The target is a LytR C-terminal domain-containing protein from Lentzea, possibly just one domain of it: MPPTSSAAVPPPPVTQPGAAKVPVRVYNNSTITGLAVKAADDVRANGWNVEGTGNYSQGTIPTTTVYFRPGTEEEASAKELASVLRARVEPRFDGIQSSAPGIILIVTNDYQGASKNK

The starting binder is an antibody Fv: VH: QVQLQQSGPGLVKPSQTLSLTCGISGDSISNGKSIWNWLRQSPSRGLEWLGRTFYFYGWYNDYAVSMKSRITINPDTSRNQFSLQLNSVTPEDTAVYYCARDDKDDDEVVLIGLDVWGRGTLVTVSS VL: QSVLTQPPSASGTPGQRVTISCSGSSSNIGVAVVNWYQQVPGKPPKLLIYYDDKRASGVSDRFSGSKSGTSASLAISGLQSEDEADYYCEAYDIGLRGEVFGGGTKLTVL

Predicted starting complex, target first:
Amino acid sequence: MPPTSSAAVPPPPVTQPGAAKVPVRVYNNSTITGLAVKAADDVRANGWNVEGTGNYSQGTIPTTTVYFRPGTEEEASAKELASVLRARVEPRFDGIQSSAPGIILIVTNDYQGASKNK
Amino acid sequence: QVQLQQSGPGLVKPSQTLSLTCGISGDSISNGKSIWNWLRQSPSRGLEWLGRTFYFYGWYNDYAVSMKSRITINPDTSRNQFSLQLNSVTPEDTAVYYCARDDKDDDEVVLIGLDVWGRGTLVTVSS
Amino acid sequence: QSVLTQPPSASGTPGQRVTISCSGSSSNIGVAVVNWYQQVPGKPPKLLIYYDDKRASGVSDRFSGSKSGTSASLAISGLQSEDEADYYCEAYDIGLRGEVFGGGTKLTVL
Repeated sequence: MPPTSSAAVPPPPVTQPGAAKVPVRVYNNSTITGLAVKAADDVRANGWNVEGTGNYSQGTIPTTTVYFRPGTEEEASAKELASVLRARVEPRFDGIQSSAPGIILIVTNDYQGASKNK
Repeated sequence: QVQLQQSGPGLVKPSQTLSLTCGISGDSISNGKSIWNWLRQSPSRGLEWLGRTFYFYGWYNDYAVSMKSRITINPDTSRNQFSLQLNSVTPEDTAVYYCARDDKDDDEVVLIGLDVWGRGTLVTVSS
Repeated sequence: QSVLTQPPSASGTPGQRVTISCSGSSSNIGVAVVNWYQQVPGKPPKLLIYYDDKRASGVSDRFSGSKSGTSASLAISGLQSEDEADYYCEAYDIGLRGEVFGGGTKLTVL
């Protein structure tokens, strides 16, 4: 009879082809017109659902960054997207803490596009 | 109403450091929305962007590639001002130096351009 | 040598329309917004146009901006003697990772 006390041993980590992909919202914080739309197209081409695009005009982000809510499933998905885009990944800052669930990509003048190696 | 007040010496000897200060009234240097720039203008080179400083959970700088090795821009939050230091000057650095603000528009755009300028400071680099 | 190319001078008579061109490349005007500045002698530049075609606060509707491809244009209609000034275009350049300016155009009102 197999042991029934396997509750103390968590199941092996689930290896997924890419992290679970949460919705993405994309914002332009640059002087390059249409950059959020261009980035949204790159994000969709790599398998994420983009809920919308817009402008972030409340401050200046120093570099293109993918933002997530700490302690949620967003972190794994955000890290994967940031790797694809060669972007930073950070917890949400105070100005976007109350935004709807999902990861937030803010693109700046340094946006490089998606990696060709993926 | 935001105003920029420039100060600093108008004569600098070659190989020395040019040092200028821009005081800000009517706004906070750390408001998180504005970008604080230094520029210069000369007959031979026209209008040139030198660099900028801005606040986003800490201070960041961008410098013109041509100036990177010689330039430093420092914010001073306690005095509500920012400075320009340009090392190893030559007569080709003779120019009118400007500080200027670039700001955010809450409606539709990310930046509205250089909307507030200091009066300018002529700096002559001569023996 | 300016990254953006402007004619060194332009002229018109009162009441006429004059245009000032600004030629760039795919690394600047082709991808980034264009701003325009007016400079009266002895004063700092003053923002006229931002985001290609938006007028700054307090700027007359006689001034308009446009962009096509890698070139931008400033138009001044109903030319007046106080329009006599230098005019500069500006855009971000992704290769230089910074703001670049045109060489300026001296407008004379005859």

The site consists mostly of target loops: Asn29 to Thr33, Tyr56 to Pro62, Phe93 to Gly95, and Asn109, with Asn55 and Tyr67 on strands. Binder residues are marked HC (heavy chain) or LC (light chain) and numbered sequentially along each chain; unmarked residues are the target's. Every structure and effect here is computed, and none is measured.

Each variant is built on, and compared with, the best design so far, called the working design.

## Variant 1

What happens with proline in place of HC Tyr60, which rests on Pro62, and asparagine in place of LC Tyr92, which contacts Asn109?

The variant scores far below the starting design and has no reliable pose. Losing aromatic surface may be responsible, or proline may distort CDR-H2.

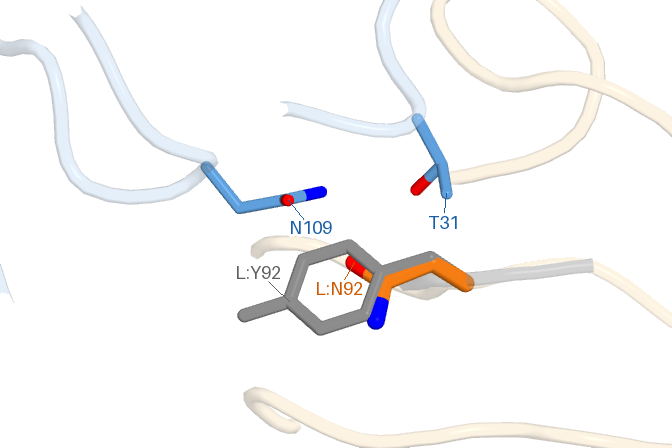
Asparagine in place of LC Tyr92, overlaid on the earlier pose near Thr31 and Asn109, with the old side chain gray, the new one orange and target residues blue. These views use one predicted model apiece and draw its polar contacts as dashes; only those that persist from model to model count as bonds in the text.

## Variant 2

In CDR-H1, HC Gly32 grazes Gln58 to Thr60, and HC Lys33 lies against Gln58. What do leucine and arginine, respectively, do in their place?

They give a better predicted binder, which becomes the working design. HC Arg33 adds a hydrogen bond to Gln58, and HC Phe56 gains contact with Gly59. HC Leu32 remains peripheral, so arginine's far-reaching donors are the likelier explanation, though neither mutation is tested alone.

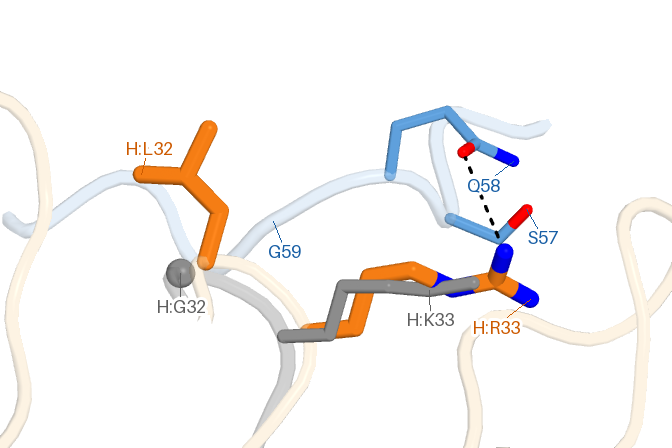
Leucine in place of HC Gly32 and arginine in place of HC Lys33, beside Ser57, Gln58 and Gly59.

## Variant 3

HC Asp107 now hydrogen-bonds to Gln58, and LC Val31 pairs backbone to backbone with Thr33. How does the design fare with threonine in place of the aspartate and tryptophan in place of the valine?

It scores far below the working design. HC Thr107 makes no lasting contact, while LC Trp31 lies on Ile32 without the backbone bond. The bulky ring may pull CDR-L1 out of alignment.

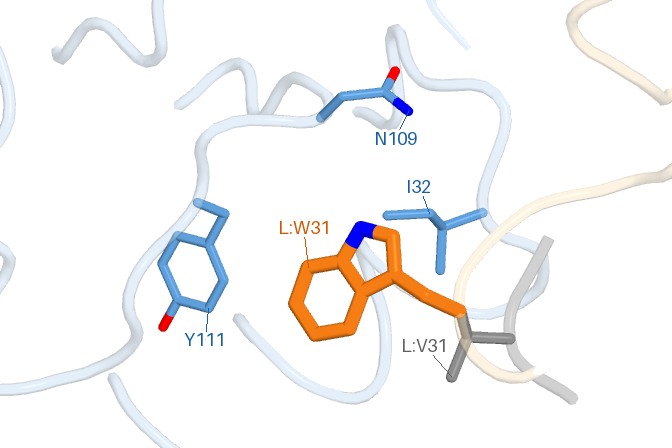
Tryptophan in place of LC Val31, near Ile32, Asn109 and Tyr111.

## Variant 4

In CDR-H2, HC Phe56 nestles among Tyr56, Gly59 to Pro62, and Phe93, while HC Tyr57 covers Phe93 and Asp94. What about leucine in place of the former and phenylalanine in place of the latter?

This is a much poorer predicted binder, with no dependable placement. Leucine lacks the flat ring that probably suits this patch, though the lost tyrosine hydroxyl could also matter.

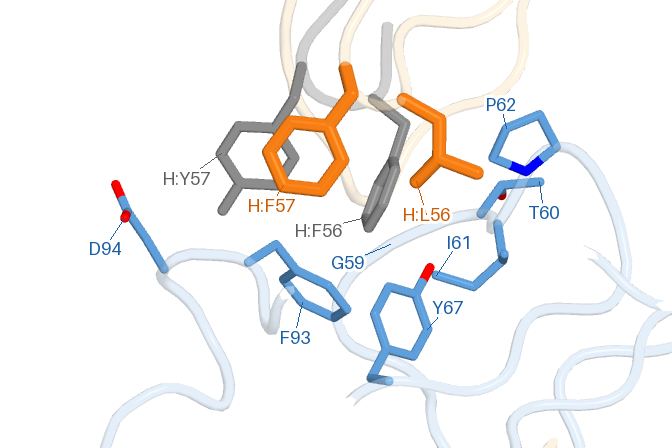
Leucine in place of HC Phe56 and phenylalanine in place of HC Tyr57, overlaid on the earlier pose near Pro62, Phe93 and Asp94.

## Variant 5

What follows from methionine in place of HC Phe56, beside Ile61 and Phe93, and asparagine in place of HC Asp107, the partner of Gln58?

The variant scores well below the working design, and its pose is uncertain. Methionine is hydrophobic but flexible, and may fill the space less well than a rigid ring.

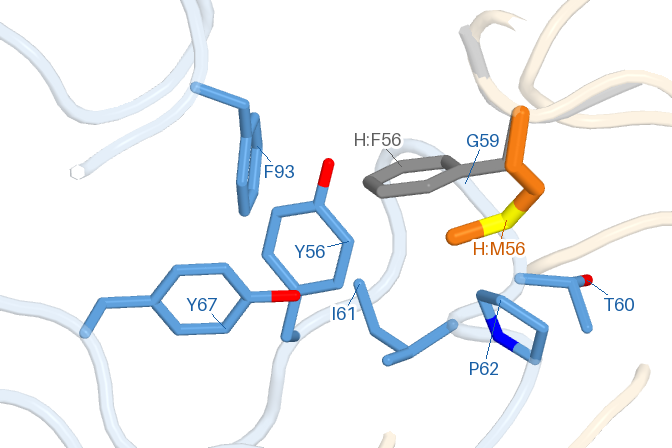
Methionine in place of HC Phe56, overlaid on the earlier pose near Ile61, Pro62 and Phe93.

## Variant 6

What if asparagine goes in place of both HC Asp107, bonded to Gln58, and LC Asp52, which has no regular target contact?

The variant scores about level with the working design and is not kept. Neither asparagine holds a contact, so the bond from HC Asp107 seems dispensable. That points toward methionine as the problem in variant 5.

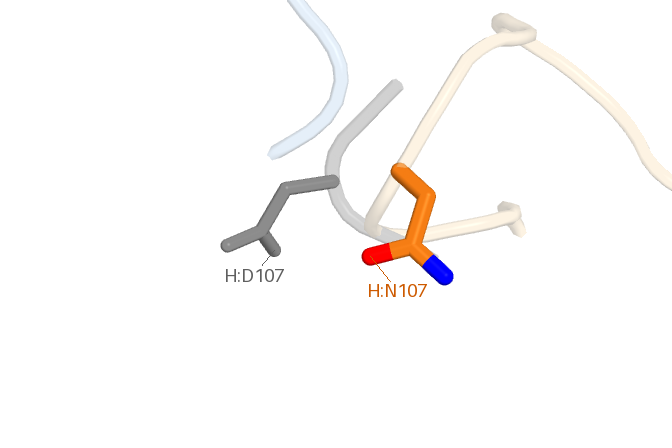
Asparagine in place of HC Asp107, with the old binder overlaid on the new pose and no target residue close enough to draw.

## Variant 7

LC Tyr51, in CDR-L2, only brushes Thr33. What comes of lysine in its place, together with methionine in place of HC Phe56 at the Phe93 patch?

A far poorer predicted binder results, lacking a credible pose. Methionine is again a suspect, although the added charge may contribute.

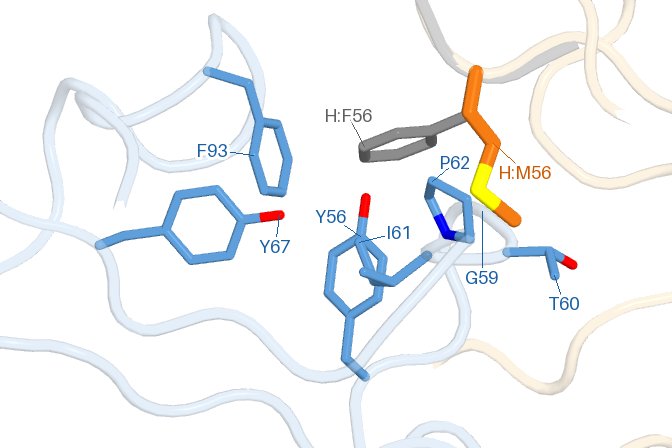
Methionine in place of HC Phe56, overlaid on the earlier pose among Tyr56, Pro62 and Phe93.

## Variant 8

HC Phe56 and HC Tyr60 both touch Pro62. What is the effect of glycine and arginine, respectively, in their place?

The variant falls far below the working design, and no placement is convincing. Aromatic faces stack well against proline, and removing both probably leaves Pro62 poorly covered.

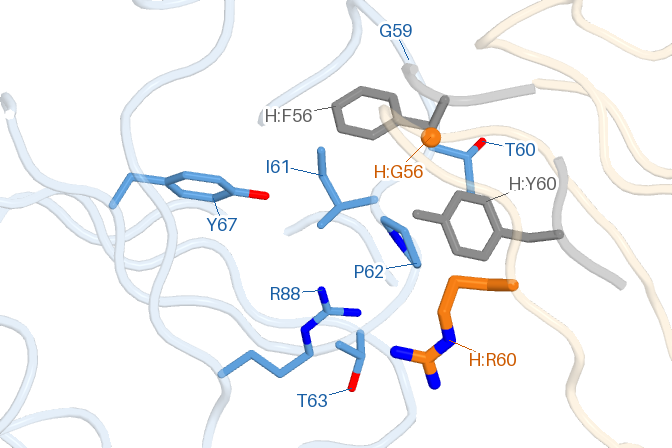
Glycine in place of HC Phe56 and arginine in place of HC Tyr60, near Pro62, Thr63 and Arg88.

## Variant 9

HC Tyr57 contacts Phe93 and Asp94, while LC Val33 lies against Thr31 and bonds to its backbone. How do tryptophan in place of the tyrosine and glycine in place of the valine compare?

Together they make a much poorer predicted binder whose pose is unresolved. Tryptophan may fit the tyrosine's space badly, or glycine may loosen the backbone pairing.

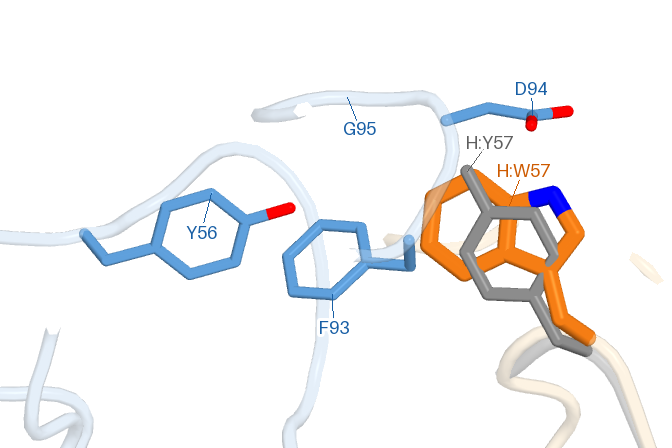
Tryptophan in place of HC Tyr57, near Phe93, Asp94 and Gly95.

## Variant 10

What about tyrosine in place of HC Arg33, which bonds to Gln58, and phenylalanine in place of LC Val31, which pairs with Thr33?

This variant scores far below the working design, without a trustworthy pose. As in variant 3, a ring may crowd CDR-L1, but arginine's donors are also gone.

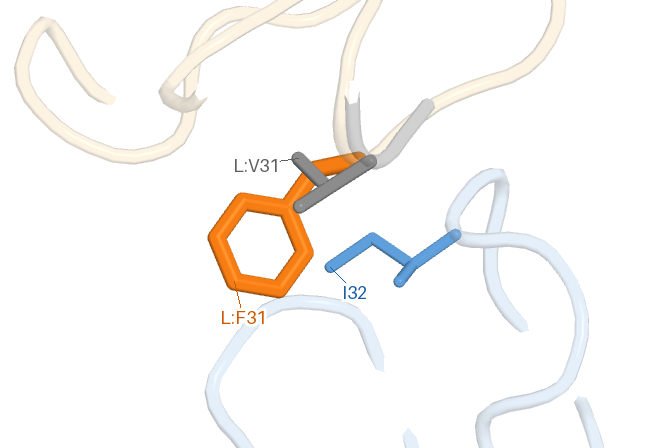
Phenylalanine in place of LC Val31, overlaid on the earlier pose beside Ile32.

## Variant 11

HC Phe54 sits on Thr60 and Pro62, and HC Val110 now touches Asn55. What changes with lysine in place of the phenylalanine and histidine in place of the valine?

The design becomes a far poorer predicted binder. HC Lys54 keeps the old contacts and bonds to the Ile61 backbone. HC His110 bonds to Asn29 and touches Ser30 and Thr60. These contacts do not explain the drop, though burying polar groups may cost more than the bonds return.

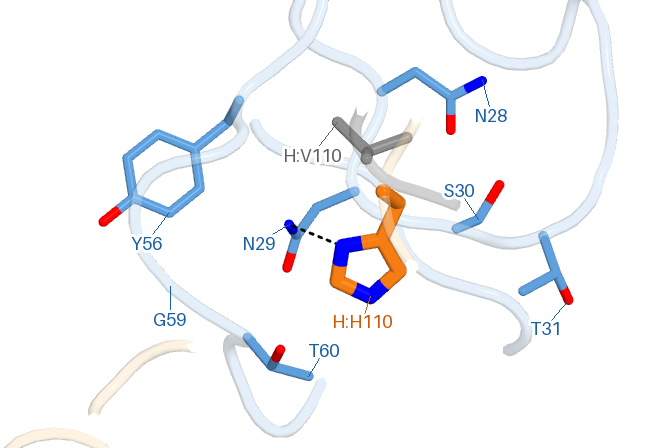
Histidine in place of HC Val110, near Asn29, Ser30 and Thr60.

## Variant 12

What results from threonine in place of HC Arg52, which skims Thr60, and glutamate in place of HC Tyr57, which covers Phe93 and Asp94?

The variant scores far below the working design and cannot be placed with confidence. Glutamate gives up the ring's packing and could repel Asp94, although threonine's share is unknown.

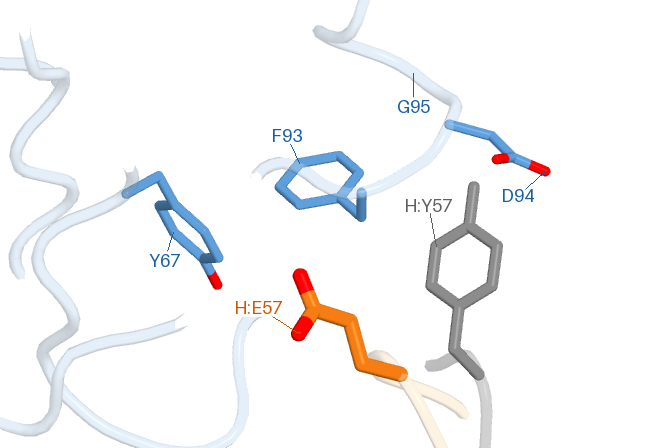
Glutamate in place of HC Tyr57, overlaid on the earlier pose near Phe93 and Asp94.

## Variant 13

HC Phe54 and HC Phe56 share Thr60 and Pro62. What do glutamine and tyrosine, respectively, do in their place?

They yield a much poorer predicted binder. HC Gln54 bonds to the Thr60 backbone and HC Tyr56 to the target's Tyr56, and LC Tyr92 gains contact with Ile32. However, neither new residue packs against Thr60, and HC Arg33 no longer lies against Gln58. Close nonpolar packing seems worth more here than extra hydrogen bonds.

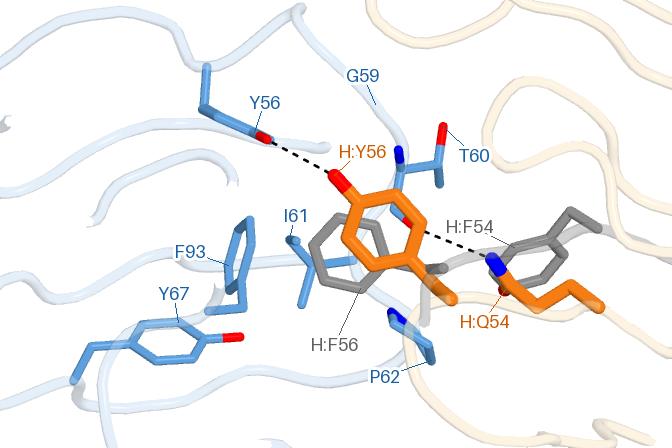
Glutamine in place of HC Phe54 and tyrosine in place of HC Phe56, near Tyr56, Thr60, Pro62 and Phe93.

## Variant 14

How does the binder respond to valine in place of HC Phe56, at the Phe93 patch, and glutamate in place of LC Tyr92, against Asn109?

It scores far below the working design, with its pose in doubt. Valine is probably too short to span the patch, and glutamate removes another ring.

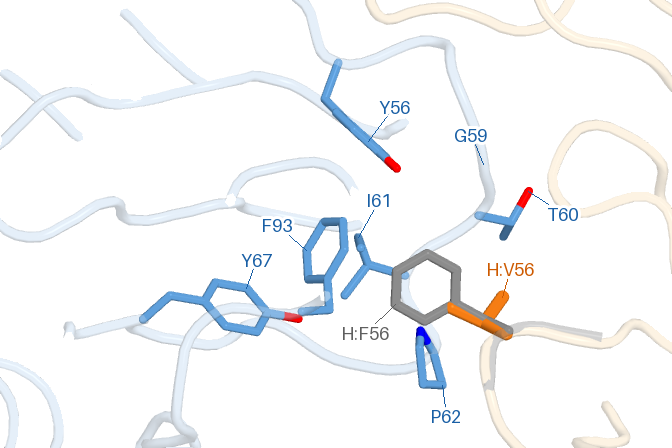
Valine in place of HC Phe56, overlaid on the earlier pose near Ile61, Pro62 and Phe93.

## Variant 15

In CDR-H3, HC Lys104 hydrogen-bonds to Thr60, and HC Val109 hardly reaches Ser57. What happens with tryptophan in place of the lysine and aspartate in place of the valine?

The variant scores above the working design and replaces it. HC Trp104 retains a bond to Thr60, bonds to the Gly59 backbone, and lies against Asn29, Ser57 and Gly59. HC Asp109 bonds to Ser57 and contacts Asn55. Glycine leaves room for a broad ring, and serine's hydroxyl suits a carboxylate, so both mutations may help.

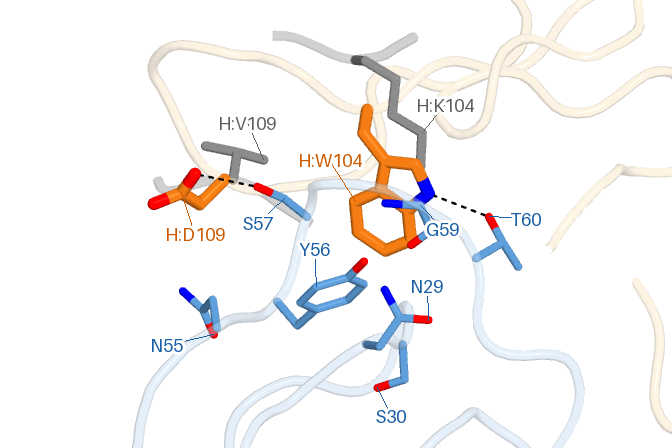
Tryptophan in place of HC Lys104 and aspartate in place of HC Val109, near Asn29, Asn55, Ser57, Gly59 and Thr60.

## What the target wants

Variant 15 is the best design overall, carrying HC Leu32, HC Arg33, HC Trp104 and HC Asp109. It is a far better predicted binder than the start and has a confidently modelled interface: VH: QVQLQQSGPGLVKPSQTLSLTCGISGDSISNLRSIWNWLRQSPSRGLEWLGRTFYFYGWYNDYAVSMKSRITINPDTSRNQFSLQLNSVTPEDTAVYYCARDDWDDDEDVLIGLDVWGRGTLVTVSS VL: QSVLTQPPSASGTPGQRVTISCSGSSSNIGVAVVNWYQQVPGKPPKLLIYYDDKRASGVSDRFSGSKSGTSASLAISGLQSEDEADYYCEAYDIGLRGEVFGGGTKLTVL

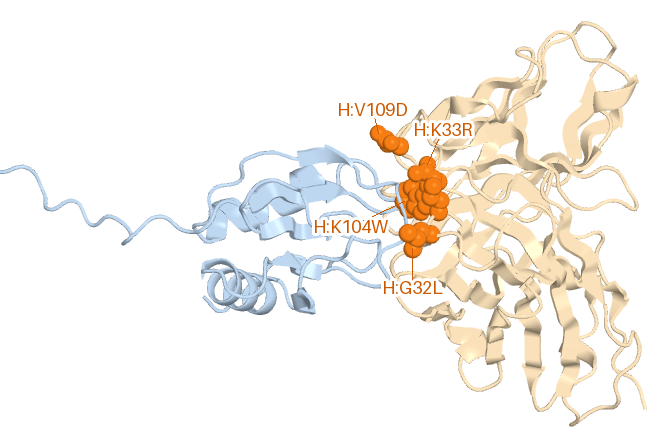
The final complex, with the target pale blue, the binder pale orange and side chains that differ from the start as orange spheres.

Because mutations come in pairs, advice on single positions is inferred. The predictions favor keeping the aromatic cluster of HC Phe54, HC Phe56, HC Tyr57 and HC Tyr60 over Thr60 to Pro62 and Phe93. Every variant that alters it scores far lower, even when one ring replaces another.

Along Asn55 to Thr60, they favor side chains that both pack and hydrogen-bond: long HC Arg33 at Gln58, broad HC Trp104 at Gly59, and short, acidic HC Asp109 at Ser57. They also favor retaining compact LC Val31 and LC Val33 for backbone pairing with Thr33 and Thr31, and LC Tyr92 against Asn109.

The changes they disfavor are bulky rings in place of LC Val31 and trading CDR-H2 aromatic packing for polar contacts.